# Redesigning a minibinder against nucleoside diphosphate kinase

The target was nucleoside diphosphate kinase from Clostridium perfringens.

Target sequence: MRLEKSLVLIKPDAVERNLIGKILEVYEGAGLKIKAMEMKQINKDFAEKHYEEHRDKQFFNSLIKYITRSPLVALILEGEDAIDKIRSLNGATNPEKAEFGTIRRRFALSGTENSVHASDSIESAEKEIKLWFPKVFYEEICG

Starting binder sequence: MPLTPQERFRRDNEAALAALRRAGRSGRPEELKRAFLRVMELINEALEQGIPAGADSKKADAVVDRVFAEFRRRRQ

Modelled complex:
């Protein structure tokens, strides 16, 4: 097991419903450490960069409209096996298929308005941290 | 005629990438820090200003990945 970092988003649907604290409690209660946290509203171009691998998907435009509609919270979470641990805590993208007790089972409104994002691999996490928190990325490599 | 915002971004981005490549070859941490953060600053500014930067940001990603992979190898 090794110490990993993941880029996590508490998405607009959750922020609008005042769920930041409840979601953070899940992550910290599982032993994950918050290494960075920033609340902001991103614009279309930033969102398209983050989701560039999905550009050709049918749902792309609706995803961009959703993620940019109001503020989100961006996080770096750290812990042993954090990539898999956070994804397990989040649950399946479709909340109806999410396991009992997961964030998405508890809070998500739909497969699109699914409350949270987490990096799906170490490689994705590094790419996403570089985009969202470049100073943290640099400190990890050269610090 | 003055450069457009996109033309200025591309010029500055190419200069920043050249500096990043030089920093990667030198292996000096402070030079690498300045060059990397400058590249990311330019990309973020372009994104915030709505400048079409998709291809340029993909190019920057590739350069950053290559430079930091080489930096990591030298420290093994």
């Amino acid at each position: 097991m090794r110490l990993e970092k993941s880029l996590v988003l508490i998405k607009p649907d959750a922020v609008e419903r005042n769920l930041i604290g409840k979601i953070l409690e899940v992550y910290e209660g599982a032993g994950l450490k918050i290494k960075a946290m920033e609340m902001k509203q991103i614009n279309k171009d930033f969102a398209e960069k983050h989701y560039e691998e999905h550009r050709d998907k049918q749902f792309f435009n609706s995803l961009i409209k959703y993620i940019t509609r109001s503020p989100l919270v961006a996080l770096i979470l750290e812990g042993e096996d954090a990539i898999d641990k956070i994804r397990s805590l989040n649950g399946a993208t479709n909340p109806e298929k999410a396991e009992f007790g997961t964030i998405r089972r508890r809070f998500a409104l739909s497969g699109t308005e699914n409350s949270v994002h987490a990096s799906d691999s170490i490689e994705s996490a590094e790419k996403e941290i570089k985009l969202w928190f470049p100073k943290v990325f640099y400190e990890e490599i050269c610090g | 005629m003055p450069l457009t915002p996109q033309e200025r971004f591309r010029r500055d981005n190419e200069a920043a990438l050249a500096a990043l490549r030089r920093a990667g070859r030198s292996g000096r941490p402070e030079e690498l820090k300045r060059a990397f953060l400058r590249v990311m600053e330019l990309i973020n500014e372009a994104l915030e200003q709505g400048i079409p930067a998709g291809a340029d940001s993909k190019k920057a990603d590739a350069v950053v990945d290559r430079v930091f992979a080489e930096f990591r190898r030298r420290r093994q």

Every structure and binding outcome described here came from computation, not from experiment.

## Design 1: M40L and F71D

In the starting binder, the first parent sequence, Met40 on helix 2 lay against target Lys130 and Pro134, and Phe71 on helix 3 against target Ile141 and Cys142. With M40L and F71D, predicted binding dropped sharply.

The binder could not be placed reliably. Putting a carboxylate against a nonpolar patch was probably costly, although the leucine may have contributed.

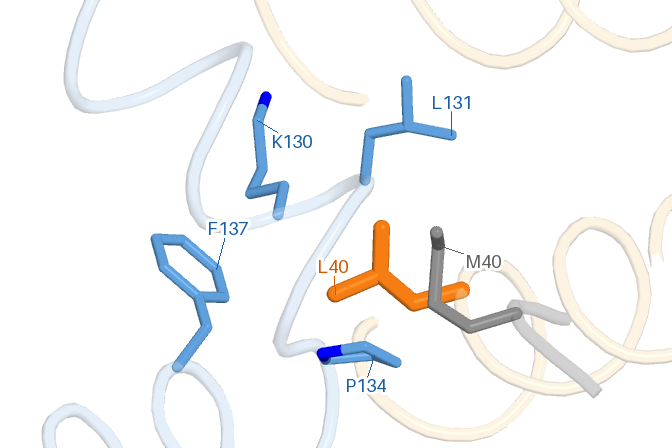
M40L near target Lys130 and Pro134, with the old side chain gray, the new one orange and target residues blue. These views use one predicted model apiece and draw its polar contacts as dashes; a bond that most other predictions lack is treated as absent in the text.

## Design 2: L37F and D61N

L37F enlarged a leucine that touched target Pro134 and Lys135. D61N neutralized an aspartate that formed a salt bridge with target Lys49, close to the like-charged Glu52. In the model, the pair appeared to compromise binding.

No dependable complex emerged. Crowding by the ring or loss of the salt bridge may have outweighed any relief from repulsion.

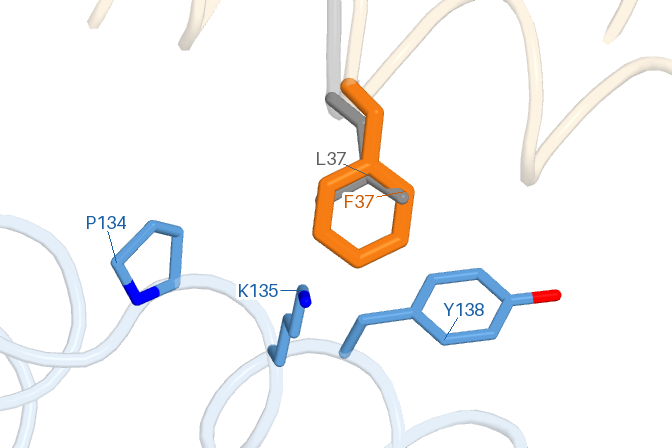
L37F beside target Pro134, Lys135 and Tyr138.

## Design 3: K58N and A60S

The replacements K58N and A60S both lay on helix 3, where Lys58 grazed target Lys49 and Glu52 and Ala60 had no lasting contact. The predicted hold on the target was neither appreciably tighter nor looser, and the parent sequence was kept.

Asn58 formed a hydrogen bond to target Lys49. Such bonds compete with water, which may explain why this one brought no clear gain.

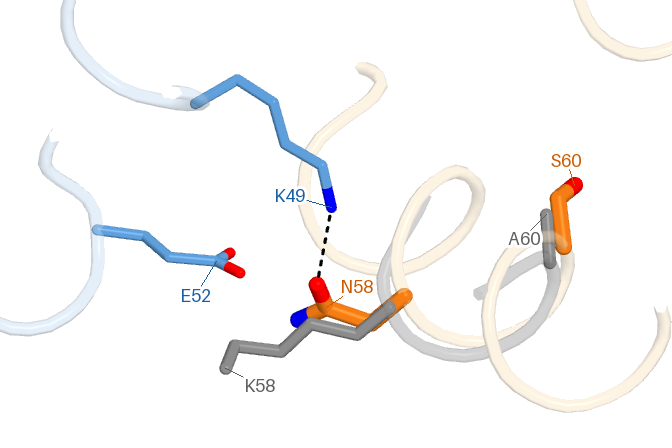
K58N and A60S with target Lys49 and Glu52.

## Design 4: K33M, D61N and R72F

Binder Lys33 rested on target Tyr138, Asp61 paired with target Lys49, and Arg72 bridged to target Glu126 while touching Ile141. Together, K33M, D61N and R72F were expected to weaken binding greatly.

The model found no convincing placement. Removing salt bridges at separate points along helix 3 was a plausible cause, but no single replacement could be blamed.

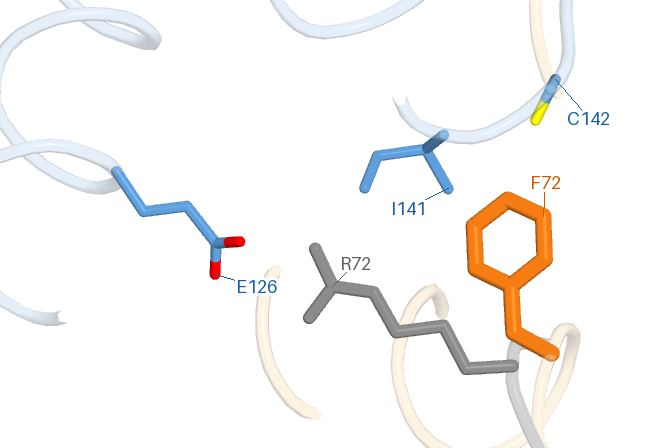
R72F, overlaid on the parent's pose, near target Glu126 and Ile141.

## Design 5: S26D and M40K

S26D altered a helix 1 serine with no regular target partner, while M40K replaced the methionine lying against target Lys130 and Pro134. Predicted affinity was greatly diminished versus the parent sequence.

The bound arrangement was uncertain. Lysine is long and flexible like methionine, but its charge would probably be unwelcome in a nonpolar contact next to target Lys130.

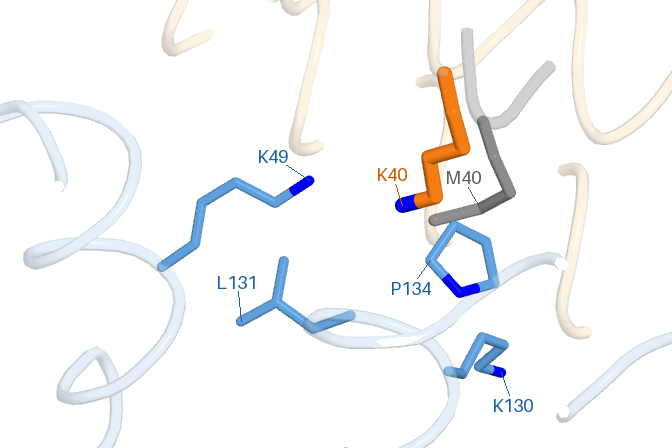
M40K among target Lys130, Leu131 and Pro134.

## Design 6: V64A and R72H

V64A trimmed a valine that only brushed target Lys130. R72H replaced the arginine that reached target Glu126 and Ile141. The prediction classed this design as affinity-reducing.

No trustworthy pose was available to inspect. Histidine is shorter than arginine and mostly uncharged, so it probably could not sustain the salt bridge, a limitation shared by the phenylalanine in design 4.

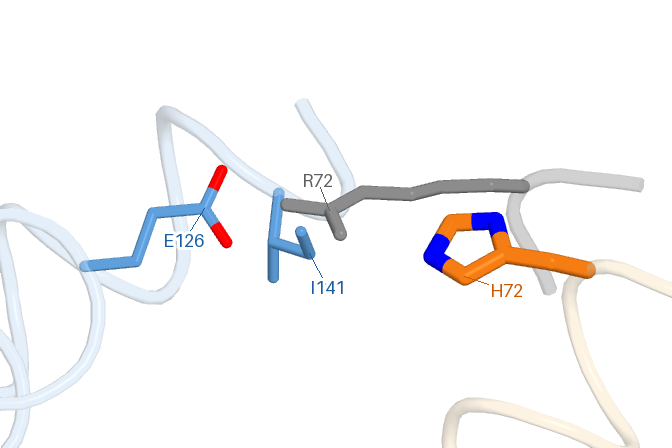
R72H beside target Glu126 and Ile141.

## Design 7: L42V and N44Y

On binder helix 2, Leu42 had no persistent target contact, and Asn44 only skimmed target Phe46, Leu131 and Pro134. With L42V and N44Y, modelled binding rose sharply, and this design became the parent sequence.

Tyr44 hydrogen-bonded to the backbone of target Leu131 and settled against Pro134. Elsewhere, binder Val64 met target Phe137, and binder Leu32 left target Cys142. Since Val42 still had no target partner, the likelier source of the gain was tyrosine filling an underused site, though neither replacement was tested alone.

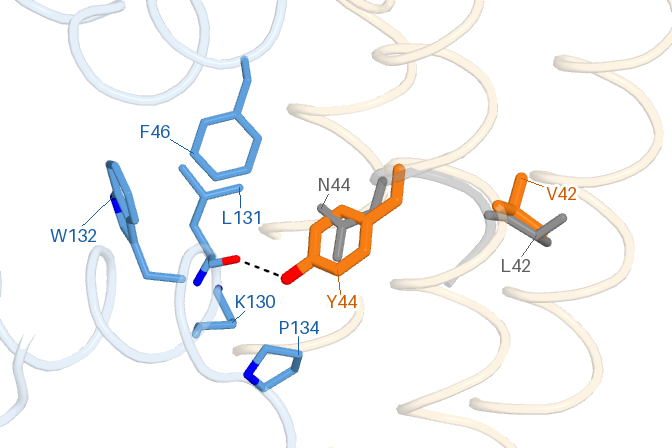
N44Y and L42V with target Phe46, Leu131 and Pro134.

## Design 8: K33L and F68Y

K33L replaced the lysine on target Tyr138. F68Y added a hydroxyl to a ring nestled among target Phe137, Tyr138, Ile141 and Cys142. The replacements appeared to compromise predicted binding severely.

The binder had no well-defined placement. Burying a hydroxyl without a partner could explain this, but so might the branched leucine at position 33.

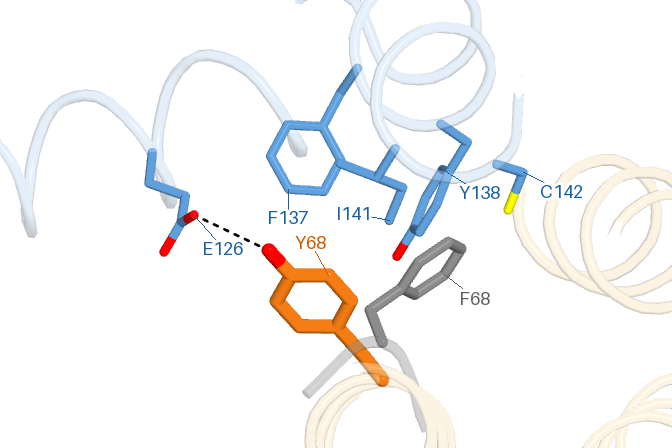
F68Y among target Phe137, Tyr138, Ile141 and Cys142.

## Design 9: K33E, Y44Q and K58N

K33E reversed the charge beside target Tyr138, Y44Q removed the ring engaging target Leu131 and Pro134, and K58N revisited the fringe near target Lys49 and Glu52. The computed effect was a looser hold.

Glu33 still touched target Tyr138, Asn58 hydrogen-bonded to target Lys49, and binder Glu48 gained a backbone hydrogen bond with target Asn43. Gln44 kept the bond to target Leu131 but lost Pro134, suggesting that position 44 needed ring packing as well as a hydrogen bond.

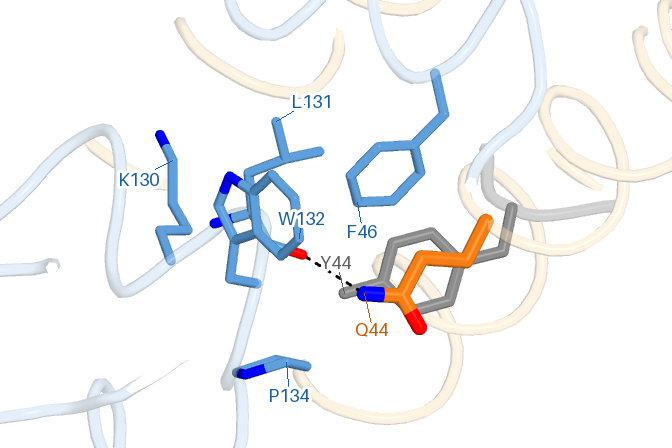
Y44Q near target Leu131 and Pro134.

## Design 10: Y44E and F68L

Binder Tyr44 engaged target Leu131 and Pro134, while Phe68 covered target Phe137, Tyr138, Ile141 and Cys142. Y44E with F68L was expected to weaken binding substantially.

Glu44 made no stable contact, and Leu68 reached only target Phe137. The binder shifted: its Lys33 and Phe36 met target Cys142, its Leu37 took over target Tyr138 from Pro29 and Lys33, and its Phe36 left target Lys130. Charged glutamate cannot donate a hydrogen bond to a backbone carbonyl, which probably cost the anchor at position 44.

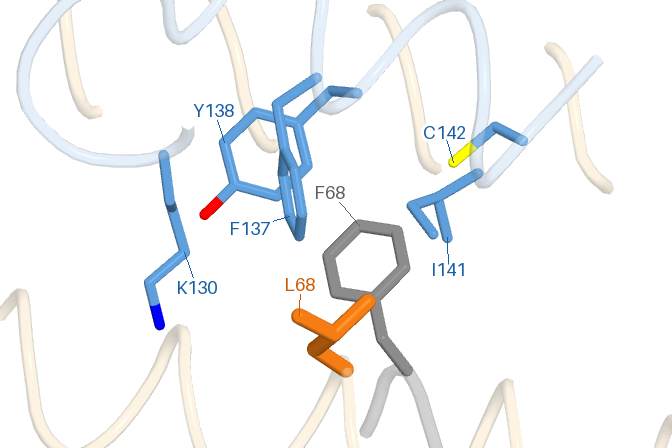
F68L with target Phe137, Tyr138, Ile141 and Cys142.

## Design 11: F36I and D61N

F36I shrank a side chain spanning target Lys130, Pro134, Phe137 and Tyr138, and D61N removed the charge facing target Lys49. Predicted affinity fell far below that of the parent sequence.

No credible complex was obtained. Isoleucine probably could not cover the ring's broad footprint. D61N had also featured in designs 2 and 4, making it suspect, though never isolated.

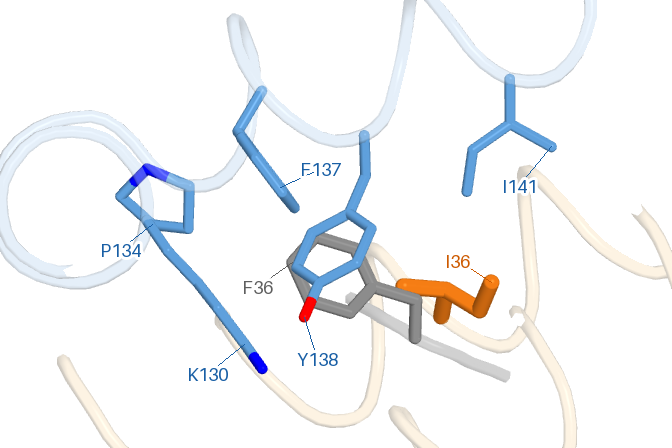
F36I among target Lys130, Pro134, Phe137 and Tyr138.

## Design 12: Y44H and E48Q

Y44H put a smaller ring at the site facing target Leu131 and Pro134, and E48Q neutralized a glutamate in glancing contact with target Asn43. The design was computed to be affinity-enhancing and became the parent sequence.

His44 kept the backbone hydrogen bond and lay against both target Leu131 and Pro134. Gln48 remained marginal, and binder Val64 lost target Phe137. The compact histidine may have fitted more closely than tyrosine, although removing the charge at position 48 could also have helped.

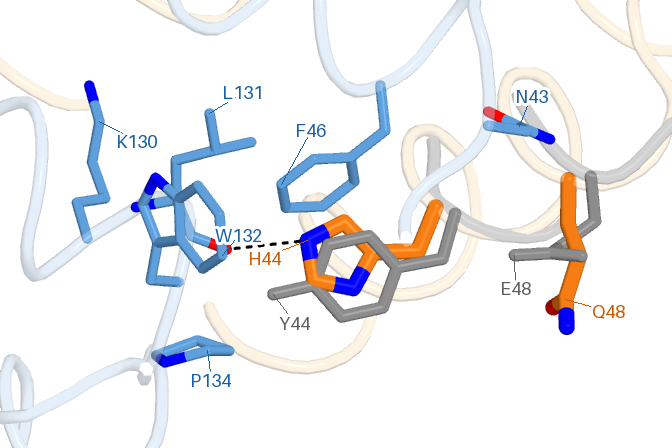
Y44H and E48Q with target Asn43, Leu131 and Pro134.

## Design 13: K33R, M40Y and A53I

Binder Lys33 touched target Tyr138, Met40 touched target Lys130 and Pro134, and Ala53 sat in a loop without a consistent target partner. With K33R, M40Y and A53I, binding dropped steeply, according to the model.

Arg33 reached target Glu139 and Cys142, Tyr40 kept only target Pro134, and Ile53 stayed unengaged. Binder Pro29 and Leu32 lost their interactions with target Tyr138, and binder Phe36 left target Lys130. New contacts from binder Pro29 to target Cys142 and binder Leu37 to target Tyr138 apparently did not compensate. The bulky tyrosine may have disturbed the central packing.

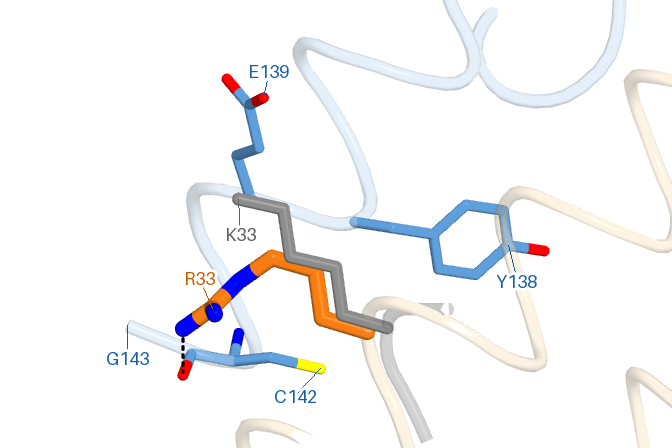
K33R near target Tyr138, Glu139 and Cys142.

## Design 14: M40Y, D65N and F68L

M40Y again replaced the methionine on target Lys130 and Pro134. D65N neutralized the salt-bridge partner of that lysine, and F68L shrank the side chain among target Phe137, Tyr138, Ile141 and Cys142. The combination appeared roughly neutral in the prediction and was not carried forward.

Tyr40 contacted target Pro134 and Tyr138, Asn65 hydrogen-bonded to target Lys130, and Leu68 touched only target Phe137. Binder Lys33 and Phe36 gained target Cys142, while binder Pro29 and Leu32 released target Tyr138. Compared with design 13, the smaller residue at 68 may have let the interface accommodate Tyr40.

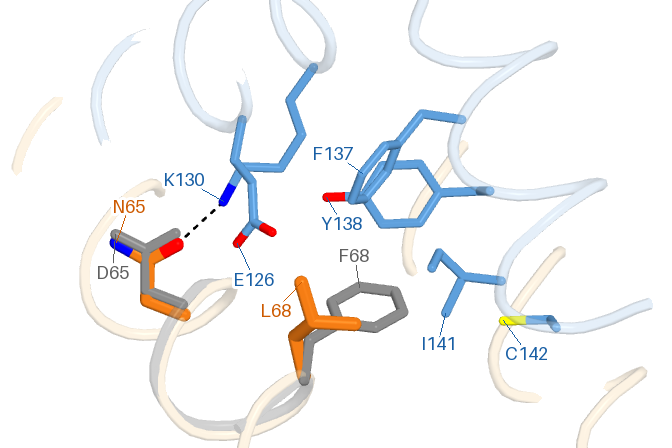
F68L and D65N with target Lys130, Phe137 and Ile141.

## Design 15: K33R, L37I and L47Y

K33R and L37I altered residues touching target Tyr138, Pro134 and Lys135. L47Y replaced a leucine that nestled against target Asp45, Phe46 and Lys49 and made a backbone hydrogen bond with Asn43. The predicted hold became much looser.

The model could not settle on a placement. Tyrosine may have been too large for the site at 47, and isoleucine's branching near the backbone may have suited position 37 poorly.

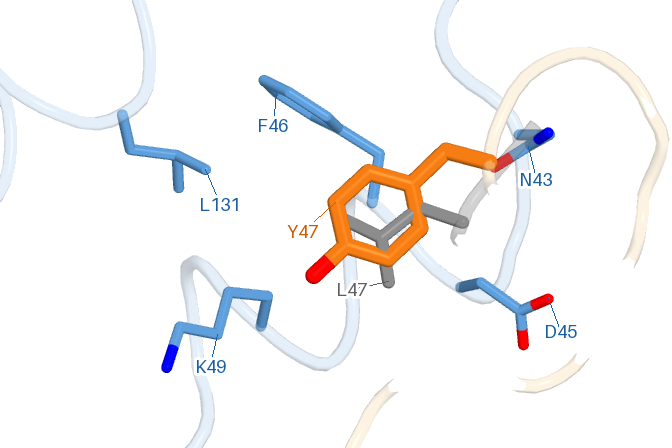
L47Y among target Asn43, Asp45, Phe46 and Lys49.

## Design 16: L47I and S57D

L47I reshaped the leucine against target Asp45, Phe46 and Lys49, while S57D replaced a serine hydrogen-bonded to that same lysine. The pair was expected to weaken binding markedly.

Asp57 gained packing and a salt bridge with target Lys49. Ile47 lost that lysine but kept its other partners, and binder His44 no longer packed against target Leu131. The new charge pair apparently could not offset the poorer fit, or was itself costly so near binder Asp61.

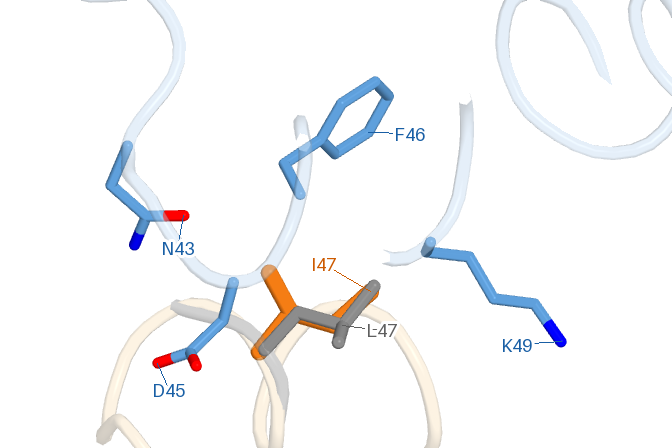
L47I beside target Asp45, Phe46 and Lys49.

## Design 17: K33R, A53I and F68L

K33R replaced the lysine on target Tyr138, A53I the unengaged loop alanine, and F68L the ring among target Phe137, Tyr138, Ile141 and Cys142. Predicted affinity improved over the parent sequence, and all three replacements were carried forward.

Arg33 lay against target Glu139 and Cys142, Leu68 touched target Phe137, and Ile53 had no lasting contact. Binder Phe36, Leu37 and Met40 gained target Cys142, Tyr138 and Leu131, respectively. In exchange, binder Pro29 and Leu32 gave up target Tyr138, and binder Phe36 left target Lys130.

Design 13 shared K33R and A53I, so the difference lay in keeping Met40, introducing Leu68, or both. Leucine may have allowed helix 2 to resettle, a benefit perhaps masked in design 10 by the lost anchor at 44.

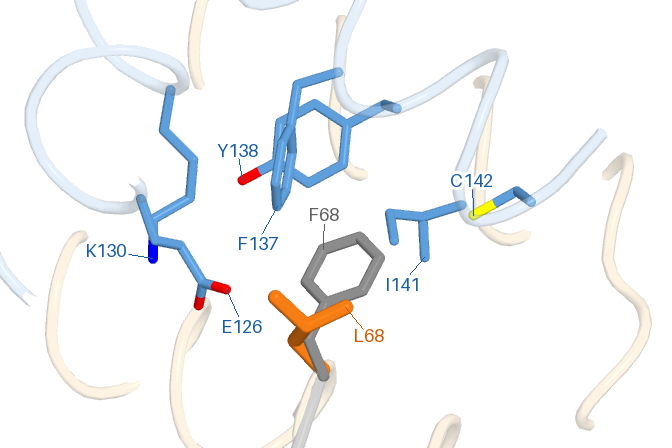
F68L near target Phe137, Tyr138, Ile141 and Cys142.

## Design 18: F36R, H44E and G50A

F36R replaced the ring now on target Tyr138 and Cys142, H44E the histidine engaging target Leu131 and Pro134, and G50A a loop glycine just reaching target Asp45. The prediction classed the design as strongly affinity-reducing.

No reliable bound structure resulted. Arginine probably brought charge into a nonpolar contact, while glutamate would again have lacked a hydrogen-bond donor.

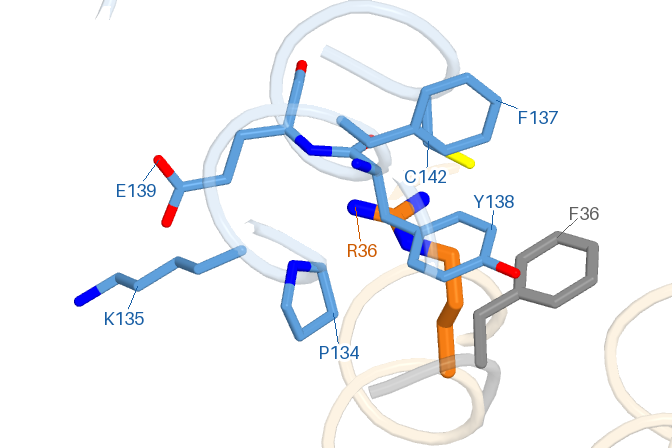
F36R, overlaid on the parent's pose, near target Pro134, Tyr138 and Cys142.

## What the predictions favored

Design 17 was the best overall, with far better predicted binding than the start and a confidently modelled interface. It carried K33R, L42V, N44H, E48Q, A53I and F68L.

Final binder sequence: MPLTPQERFRRDNEAALAALRRAGRSGRPEELRRAFLRVMEVIHEALQQGIPIGADSKKADAVVDRVLAEFRRRRQ

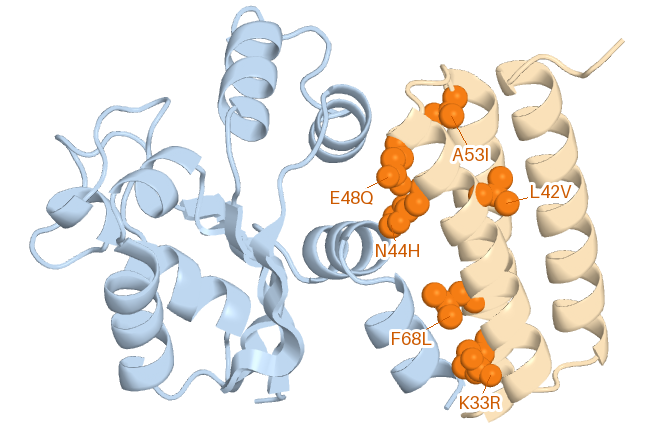
The final complex, with the target pale blue, the binder pale orange and side chains that differ from the start as orange spheres.

The predictions favored a nonpolar center, with binder Phe36, Leu37, Met40, Leu68 and Phe71 covering the target's helical surface from Leu131 to Cys142, and binder Arg33 at its edge. At position 44 they favored a ring able to hydrogen-bond to the backbone of target Leu131 while resting on Pro134, as histidine and tyrosine did. At 47, leucine appeared best suited to target Asp45, Phe46 and Lys49.

Along helix 3, the preferred design offered complementary polar groups: Ser57 and Asp61 for target Lys49, Lys58 for target Glu52, Asp65 for target Lys130, and Arg72 for target Glu126.

The predictions argued against charges at binder positions 36, 40, 44 and 71, against reshaping Phe36 or Leu47, against tyrosine at 68, and against surrendering the salt bridges at 61 and 72. Because replacements always came in groups, these preferences remained inferences, and the value of a side chain such as Leu68 appeared to depend on the rest of the interface.